# Nanobody substitutions at the surface of a Bacillota phosphoesterase

The starting design is a nanobody that sits across strands and neighbouring loops of a phosphoesterase from Bacillota. Numbering runs sequentially along each chain, without an antibody scheme.

Target sequence: MKIAVLGDSHGQTENIDWAMESIAAEDIDYIIHTGDNFDDMKYIAENSDVKTIGVRGNYDTHPEGKDELLETFGEKKFFVTHGHRYGVKYGLEKIFYRGKELEADVVIFGHSHVPHYSIEEGMILLNPGSISIPRGNSSKCYAIITIDEDISVAFVEL

Starting nanobody: QVQLQESGGGLVQAGGSLRLSCAASGSIPRNSVLTWYRQAPGKQREWVATMFETISPTYASSVEGRFTLSRDNAKNTVYLQMNSLKPEDTAVYYCNLPYKREAYWGQGTQVTVSS

Structure prediction before any mutation:
């Protein structure tokens, strides 16, 4: 099972289309959008046959969509949130404790526009970065999560 | 299975340079990332920089423009070039590699920047 994870696209449909071309070359079963903006997740869902889910970010003003998702993929718990409510620009302690409280195997967030991959007490913490407006001299990128007996993460440059 | 060994730490005056090495041995997974952290006495561990296989390295704002990551794949070694060092860069520097459900750590190397 392969899951494409992207976010912080900020309404840049050209960058979204570019990411979708890259994703189409992969054998992707699901797409997760980390927010900013929820409308970008809807745009992807309208223009792809791949099951797509997403969360609201800090720049979403519409009431549509959820701030957090707890989903199961391949018997693994995924906690998905944009991360602005957990201060992820300043540290990952709050989002880590929330993930542990939810018994998540994988915590997916965004907001910083900087890719991140770490493992804390057996829990994966993942930020796919931004496909549109990367920060900290990072790439425009997304991530692929592969779920077999184990979970693996790869980043793809756009 | 994976072992990490840091080297290259030492004492340097402010404005000086050091190059840290993180040598990895054992079975290194594809698409792995290697991250440098640092910890000063009495402080929490701080993220410094991350080397990816497939995208550009990332840096903490406090070190961006001064620190540069590079890799020698033949030696399975990642280097952290630290330029324009400041006293606040004084810490034990650790490298870290996430693999499956575990995070592997090196022993650390001390960097001391005198004023």

In CDR1, Asn31 rests against target Ala154 and Val33 against target Tyr117. CDR2 covers target Pro115, Phe155 and the loop around Ser139. CDR3 reaches target Tyr117 and Ile119, while its Lys100 and Arg101 form salt bridges with target Asp150 and Asp105. Framework Arg45 pairs with target Glu120.

All structures and all verdicts on binding here are computed, not measured. Each variant is built on and compared with the best design so far, the template.

## Leucine in place of Ala103

Leucine in place of Ala103 is predicted to weaken binding sharply. This CDR3 alanine only grazes target Ile119, and the variant has no reliable docked arrangement. A branched side chain may crowd the loop, but so faint a contact explains little.

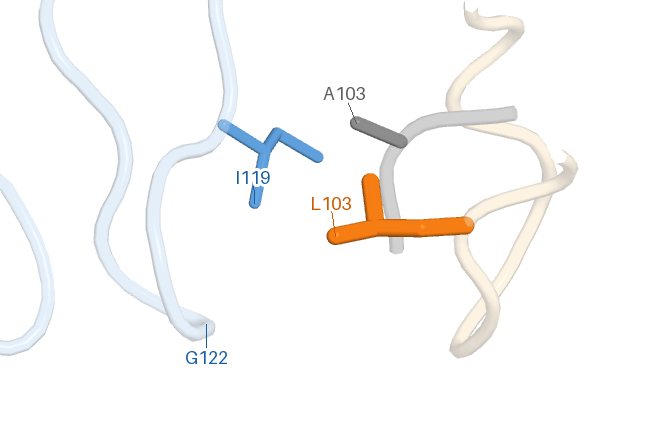
Leucine in place of Ala103 near target Ile119 and Gly122, with the old side chain gray, the new one orange and target residues blue. Throughout, dashed lines are the polar contacts of just the one model drawn; some don't hold up in repeat predictions, and the text doesn't count them.

## Phenylalanine in place of Lys100

With phenylalanine in place of Lys100, the binder is expected to fall far short of the template. The lysine lies against target Asp150 and pairs with its charge, whereas the variant cannot be placed with confidence. A rigid, uncharged ring probably suits this acidic spot less than a flexible, positive side chain.

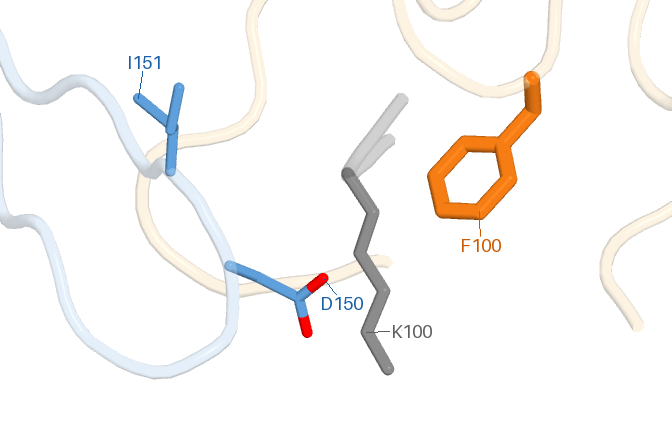
Phenylalanine in place of Lys100, overlaid on the earlier pose beside target Asp150 and Ile151.

## Leucine in place of Tyr59

My guess from the modelling is that leucine in place of Tyr59 leaves binding about unchanged. The CDR2 tyrosine just brushes target Gly136, and leucine keeps no lasting contact. Binder Ser56 takes over from Thr58 against target Ser138. The ring apparently contributes little in this template, which stays as it is.

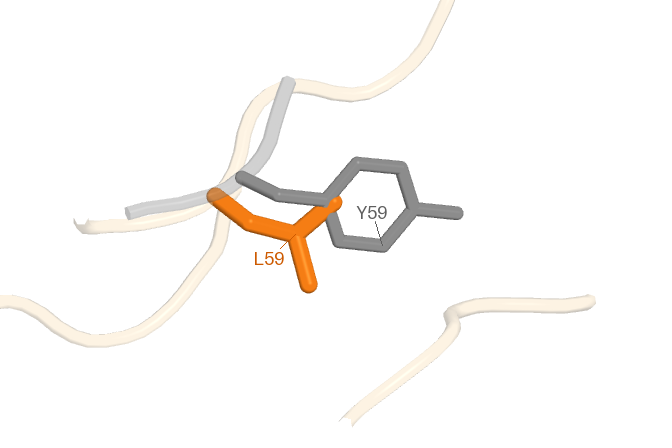
Leucine in place of Tyr59, with no target residue near enough to draw.

## Leucine in place of Tyr99

Once leucine stands in place of Tyr99, binding is expected to drop steeply. The tyrosine makes only glancing contact with target Ile119, yet the variant has no convincing pose. The contacts do not account for this; perhaps the ring supports the shape of CDR3.

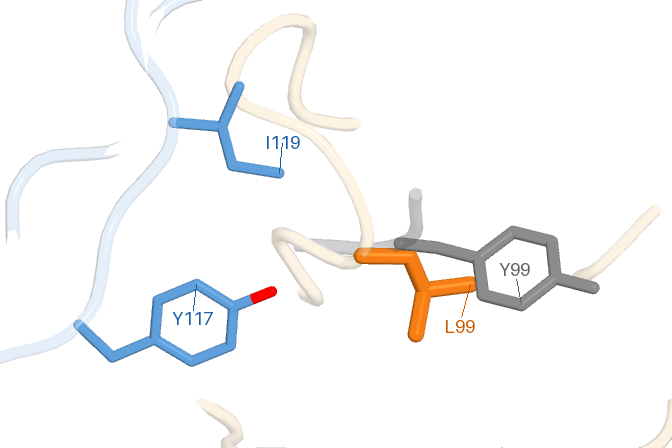
Leucine in place of Tyr99, superimposed on the earlier pose near target Tyr117 and Ile119.

## Aspartate in place of Phe52

Bottom line on aspartate in place of Phe52: much poorer predicted binding. The CDR2 phenylalanine nestles against target Pro115 and Phe155, and with aspartate no dependable complex emerges. Covering those nonpolar rings with a carboxylate would likely cost hydration while giving little packing in return.

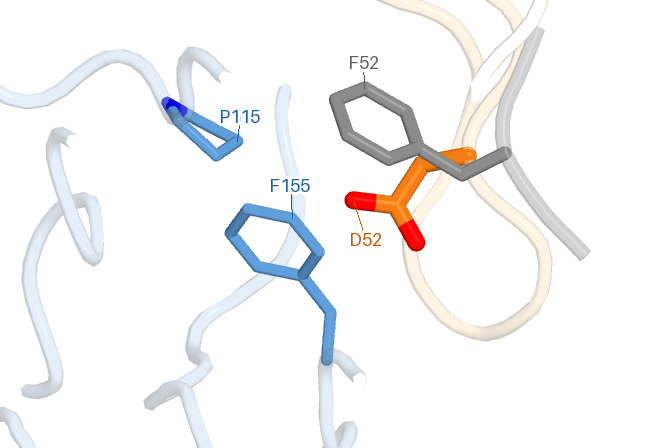
Aspartate in place of Phe52, laid over the earlier pose by target Pro115 and Phe155.

## Alanine in place of Pro98

Alanine in place of Pro98 improves predicted binding. Proline touches target Tyr117 and Ile119, while alanine keeps only Tyr117. Further along CDR3, Lys100 gains a backbone hydrogen bond to target Tyr117 and contact with Ser152, and Arg101 meets target Ile124.

Removing the proline ring may free the loop to settle against the target's strands. Lys100 also loses its salt bridge to target Asp150, so that pairing looks dispensable. Ala98 joins the template.

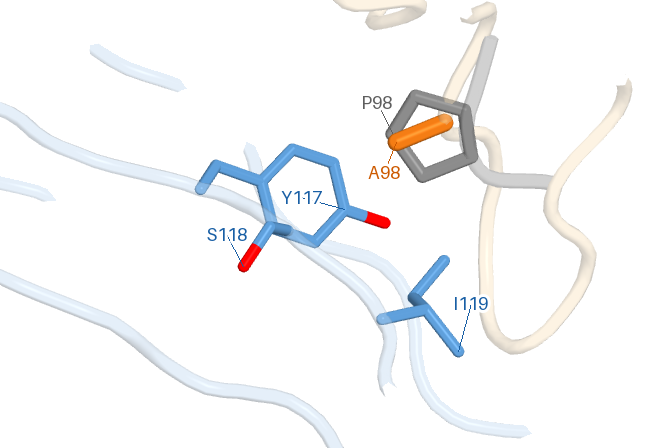
Alanine in place of Pro98 beside target Tyr117, Ser118 and Ile119.

## Alanine in place of Thr58, arginine in place of Lys100

With alanine in place of Thr58 and arginine in place of Lys100, the binder is predicted to outperform the template. Arginine preserves the lysine's backbone bond to target Tyr117 and its contacts with Asp150 and Ser152, and adds Ile151, which binder Arg101 releases. Thr58 presses against target Val114 and Pro115, whereas alanine only skims Val114, Gly136 and Ser138.

Binder Trp47 now reaches target Val114, Tyr59 forms a backbone-to-backbone hydrogen bond with target Gly136, and Glu64 bonds to the backbone of target Asn137. The smaller residue may let this face approach more closely, but neither substitution can be credited alone. Both carry forward.

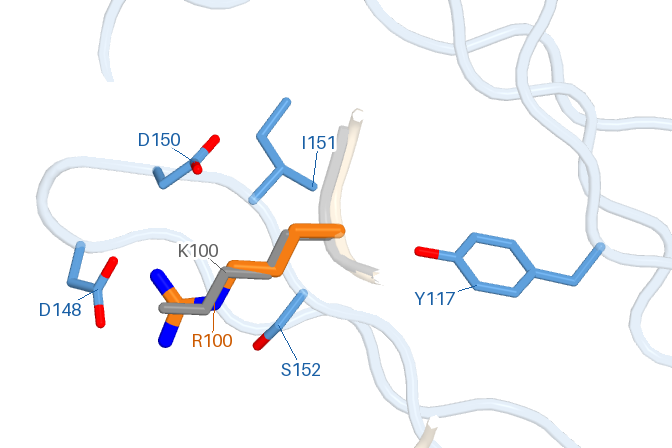
Arginine in place of Lys100 among target Tyr117, Asp148, Asp150, Ile151 and Ser152.

## Serine in place of Phe52, isoleucine in place of Arg100

Going by the models, my guess is that serine in place of Phe52 with isoleucine in place of Arg100 weakens binding greatly. The nanobody docks differently. Serine holds neither target Pro115 nor Phe155, and residue 100 leaves the Tyr117 site for target Lys2, Glu26 and Ile144, with a backbone bond to Thr146. Losing either the ring or the long basic side chain could unseat the original pose.

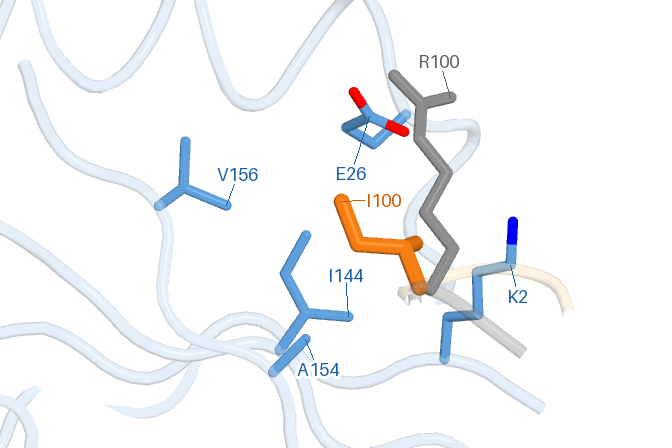
Isoleucine in place of Arg100, with the old binder overlaid on the new pose near target Lys2, Glu26, Ile144, Ala154 and Val156.

## Tryptophan in place of Pro57, glutamate in place of Tyr99

With tryptophan in place of Pro57 and glutamate in place of Tyr99 considered together, binding is expected to decrease markedly. The proline lightly touches target Gly136, Asn137 and Ser138, and the tyrosine skirts target Tyr117 and Ile119. The variant finds no trustworthy placement. Removing Tyr99 may be enough, given the leucine result, so the effect of Trp57 stays unknown.

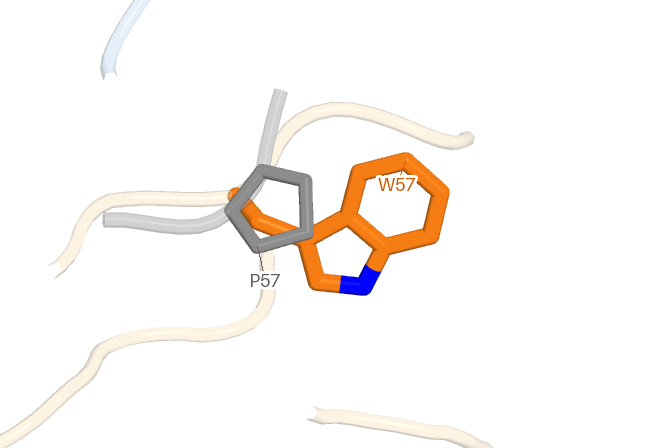
Tryptophan in place of Pro57, with no target residue within drawing range.

## Isoleucine in place of Val33

The verdict on isoleucine in place of Val33: far poorer predicted binding. Isoleucine keeps valine's contact with target Tyr117 and adds Phe155. Binder Ile55 gains target Val156 and Ala98 gains target Ile119, but Asn31 comes away from target Ala154. One extra carbon may shift how CDR1 sits, though the contacts hardly explain so large a loss.

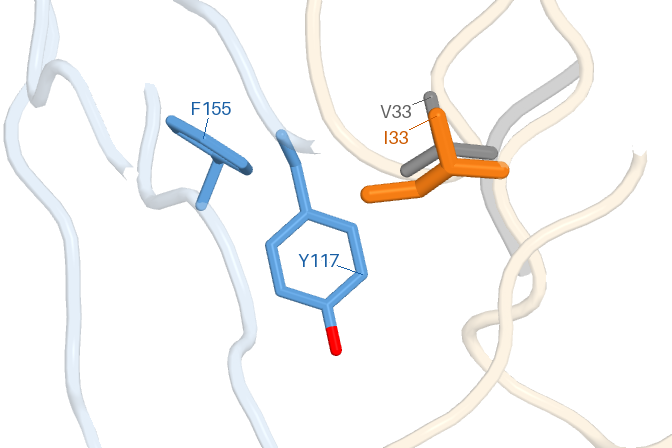
Isoleucine in place of Val33 next to target Tyr117 and Phe155.

## Arginine in place of Ser56

Arginine in place of Ser56 is computed to improve binding. Serine bonds to target Ser139 through both backbone and side chain. Arginine retains the backbone bond and trades the other for one to the backbone of target Ser138. Its long hydrogen-bond donor plausibly suits an exposed carbonyl on this loop. Arg56 enters the template.

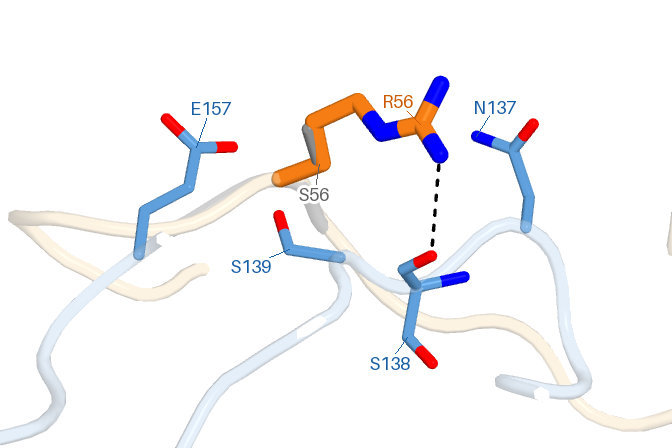
Arginine in place of Ser56 near target Asn137, Ser138, Ser139 and Glu157.

## Tryptophan in place of Phe52, histidine in place of Ile55

With tryptophan in place of Phe52 and histidine in place of Ile55, the binder is predicted to underperform the template by a wide margin. Both original residues contact target Pro115 and Phe155, and Ile55 also spans Ser139, Cys141 and Glu157. The variant yields no credible pose. Added bulk at 52, polarity at 55, or both may spoil this largely nonpolar patch.

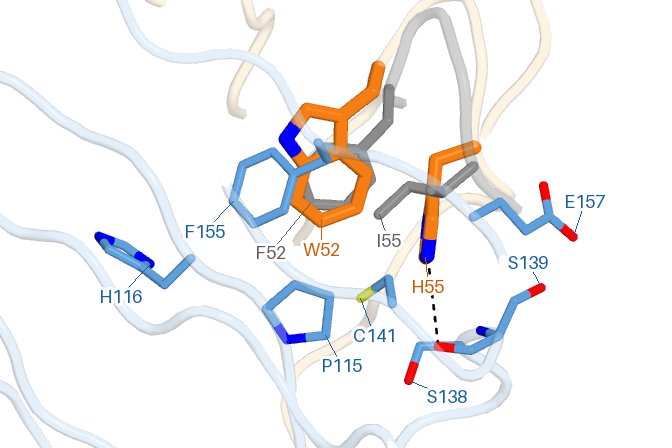
Tryptophan in place of Phe52 and histidine in place of Ile55 by target Pro115, His116, Ser138, Ser139, Cys141, Phe155 and Glu157.

## Lysine in place of Asn31, aspartate in place of Tyr59

My reading of the predictions is that lysine in place of Asn31 with aspartate in place of Tyr59 weakens binding severely. Lysine gives up asparagine's contact with target Ala154. Aspartate merely grazes target Gly136, losing the tyrosine's backbone bond there and its contact with Asn137. Binder Glu64 lets go of that same loop, and Arg100 leaves target Ile151. Both edges of the interface seem to loosen, and the blame cannot be divided.

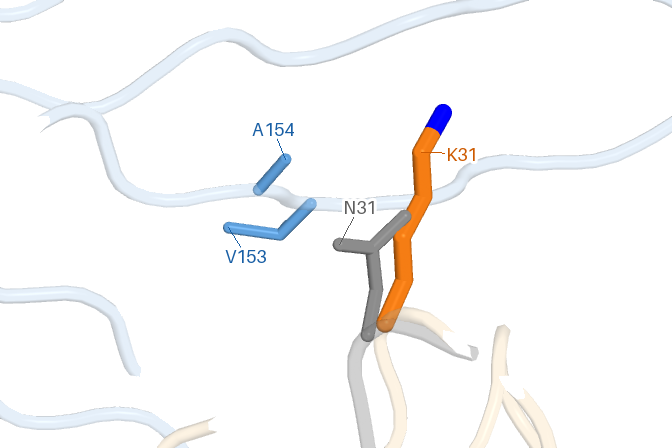
Lysine in place of Asn31 near target Val153 and Ala154.

## Tyrosine in place of Ile55, asparagine in place of Tyr59

Once tyrosine is in place of Ile55 and asparagine in place of Tyr59, binding is expected to fall well below the template's. Tyr55 keeps target Ser139, Cys141 and Glu157 but loses Pro115 and Phe155. Asn59 retains the backbone bond to target Gly136 but no longer touches Asn137.

Binder Thr54 and Arg56 lose their hydrogen bonds to target Phe155 and Ser139 respectively, and Glu64 leaves target Gly136, although Arg101 regains target Ile151. The ring at 55 may lever CDR2 away, but it is never tested alone.

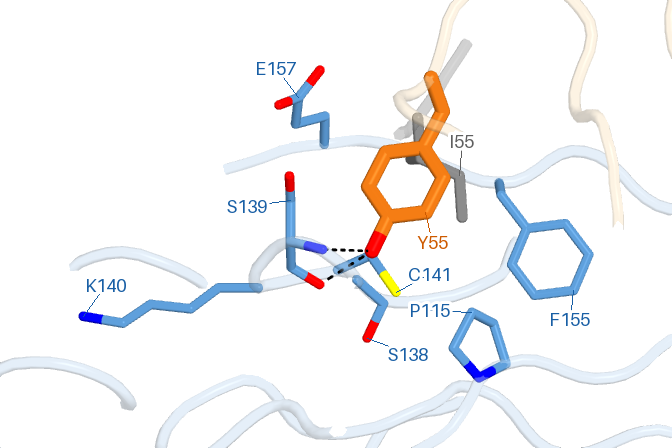
Tyrosine in place of Ile55 among target Pro115, Ser138, Ser139, Lys140, Cys141, Phe155 and Glu157.

## Tryptophan in place of Val33

Bottom line on tryptophan in place of Val33: a large predicted loss of binding. Beyond valine's partner, target Tyr117, tryptophan reaches Pro115, His116 and Phe155, and bonds to the Tyr117 backbone. Binder Ala58 gains target Ser138, but Phe52 moves from target Pro115 to Ala154, which Asn31 abandons, as it does with isoleucine. Extra bulk here probably displaces well-seated neighbours.

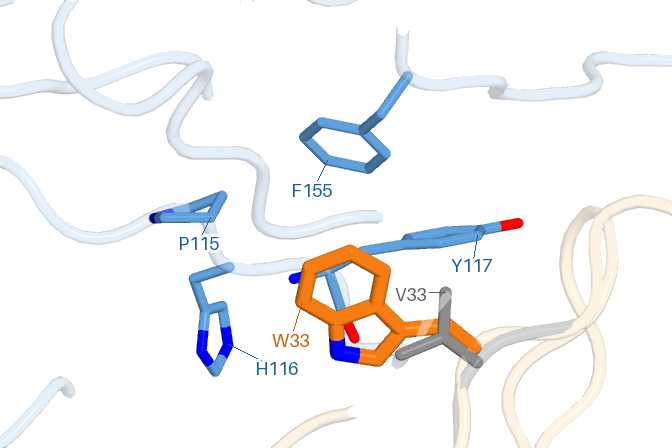
Tryptophan in place of Val33 against target Pro115, His116, Tyr117 and Phe155.

## The final design and what the target wants

The best design carries Arg56, Ala58, Ala98 and Arg100. Its interface is modelled with confidence, and it is predicted to bind far better than the start.

Final nanobody: QVQLQESGGGLVQAGGSLRLSCAASGSIPRNSVLTWYRQAPGKQREWVATMFETIRPAYASSVEGRFTLSRDNAKNTVYLQMNSLKPEDTAVYYCNLAYRREAYWGQGTQVTVSS

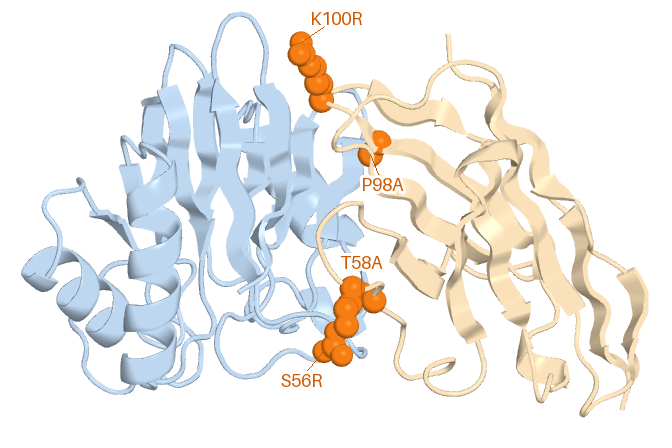
The final complex, with the target pale blue, the binder pale orange and side chains that differ from the start as orange spheres.

The predictions favor a closely fitted nonpolar centre, with binder Phe52 and Ile55 over target Pro115 and Phe155, and compact Val33 and Ala98 against target Tyr117. Around it they favor hydrogen bonds to the target's backbone, from binder Thr54 to Phe155 and from Arg56, Tyr59 and Glu64 to the loop spanning Gly136 to Ser139.

The preferred combination pairs a small residue at binder position 58 with a long, basic one at 100, lying along target Ile151 and Ser152. Binder Arg45 and Arg101 keep their salt bridges to target Glu120 and Asp105 in the final model, though neither is varied.

The predictions argue against enlarging binder Val33 or Ala103, putting a small polar residue at 52 or a hydrophobic one at 100, and removing Tyr99 despite its faint contact. Rings at 55 also fare poorly, albeit only in paired substitutions. Added contacts count for little in these models when they disturb the neighbouring fit.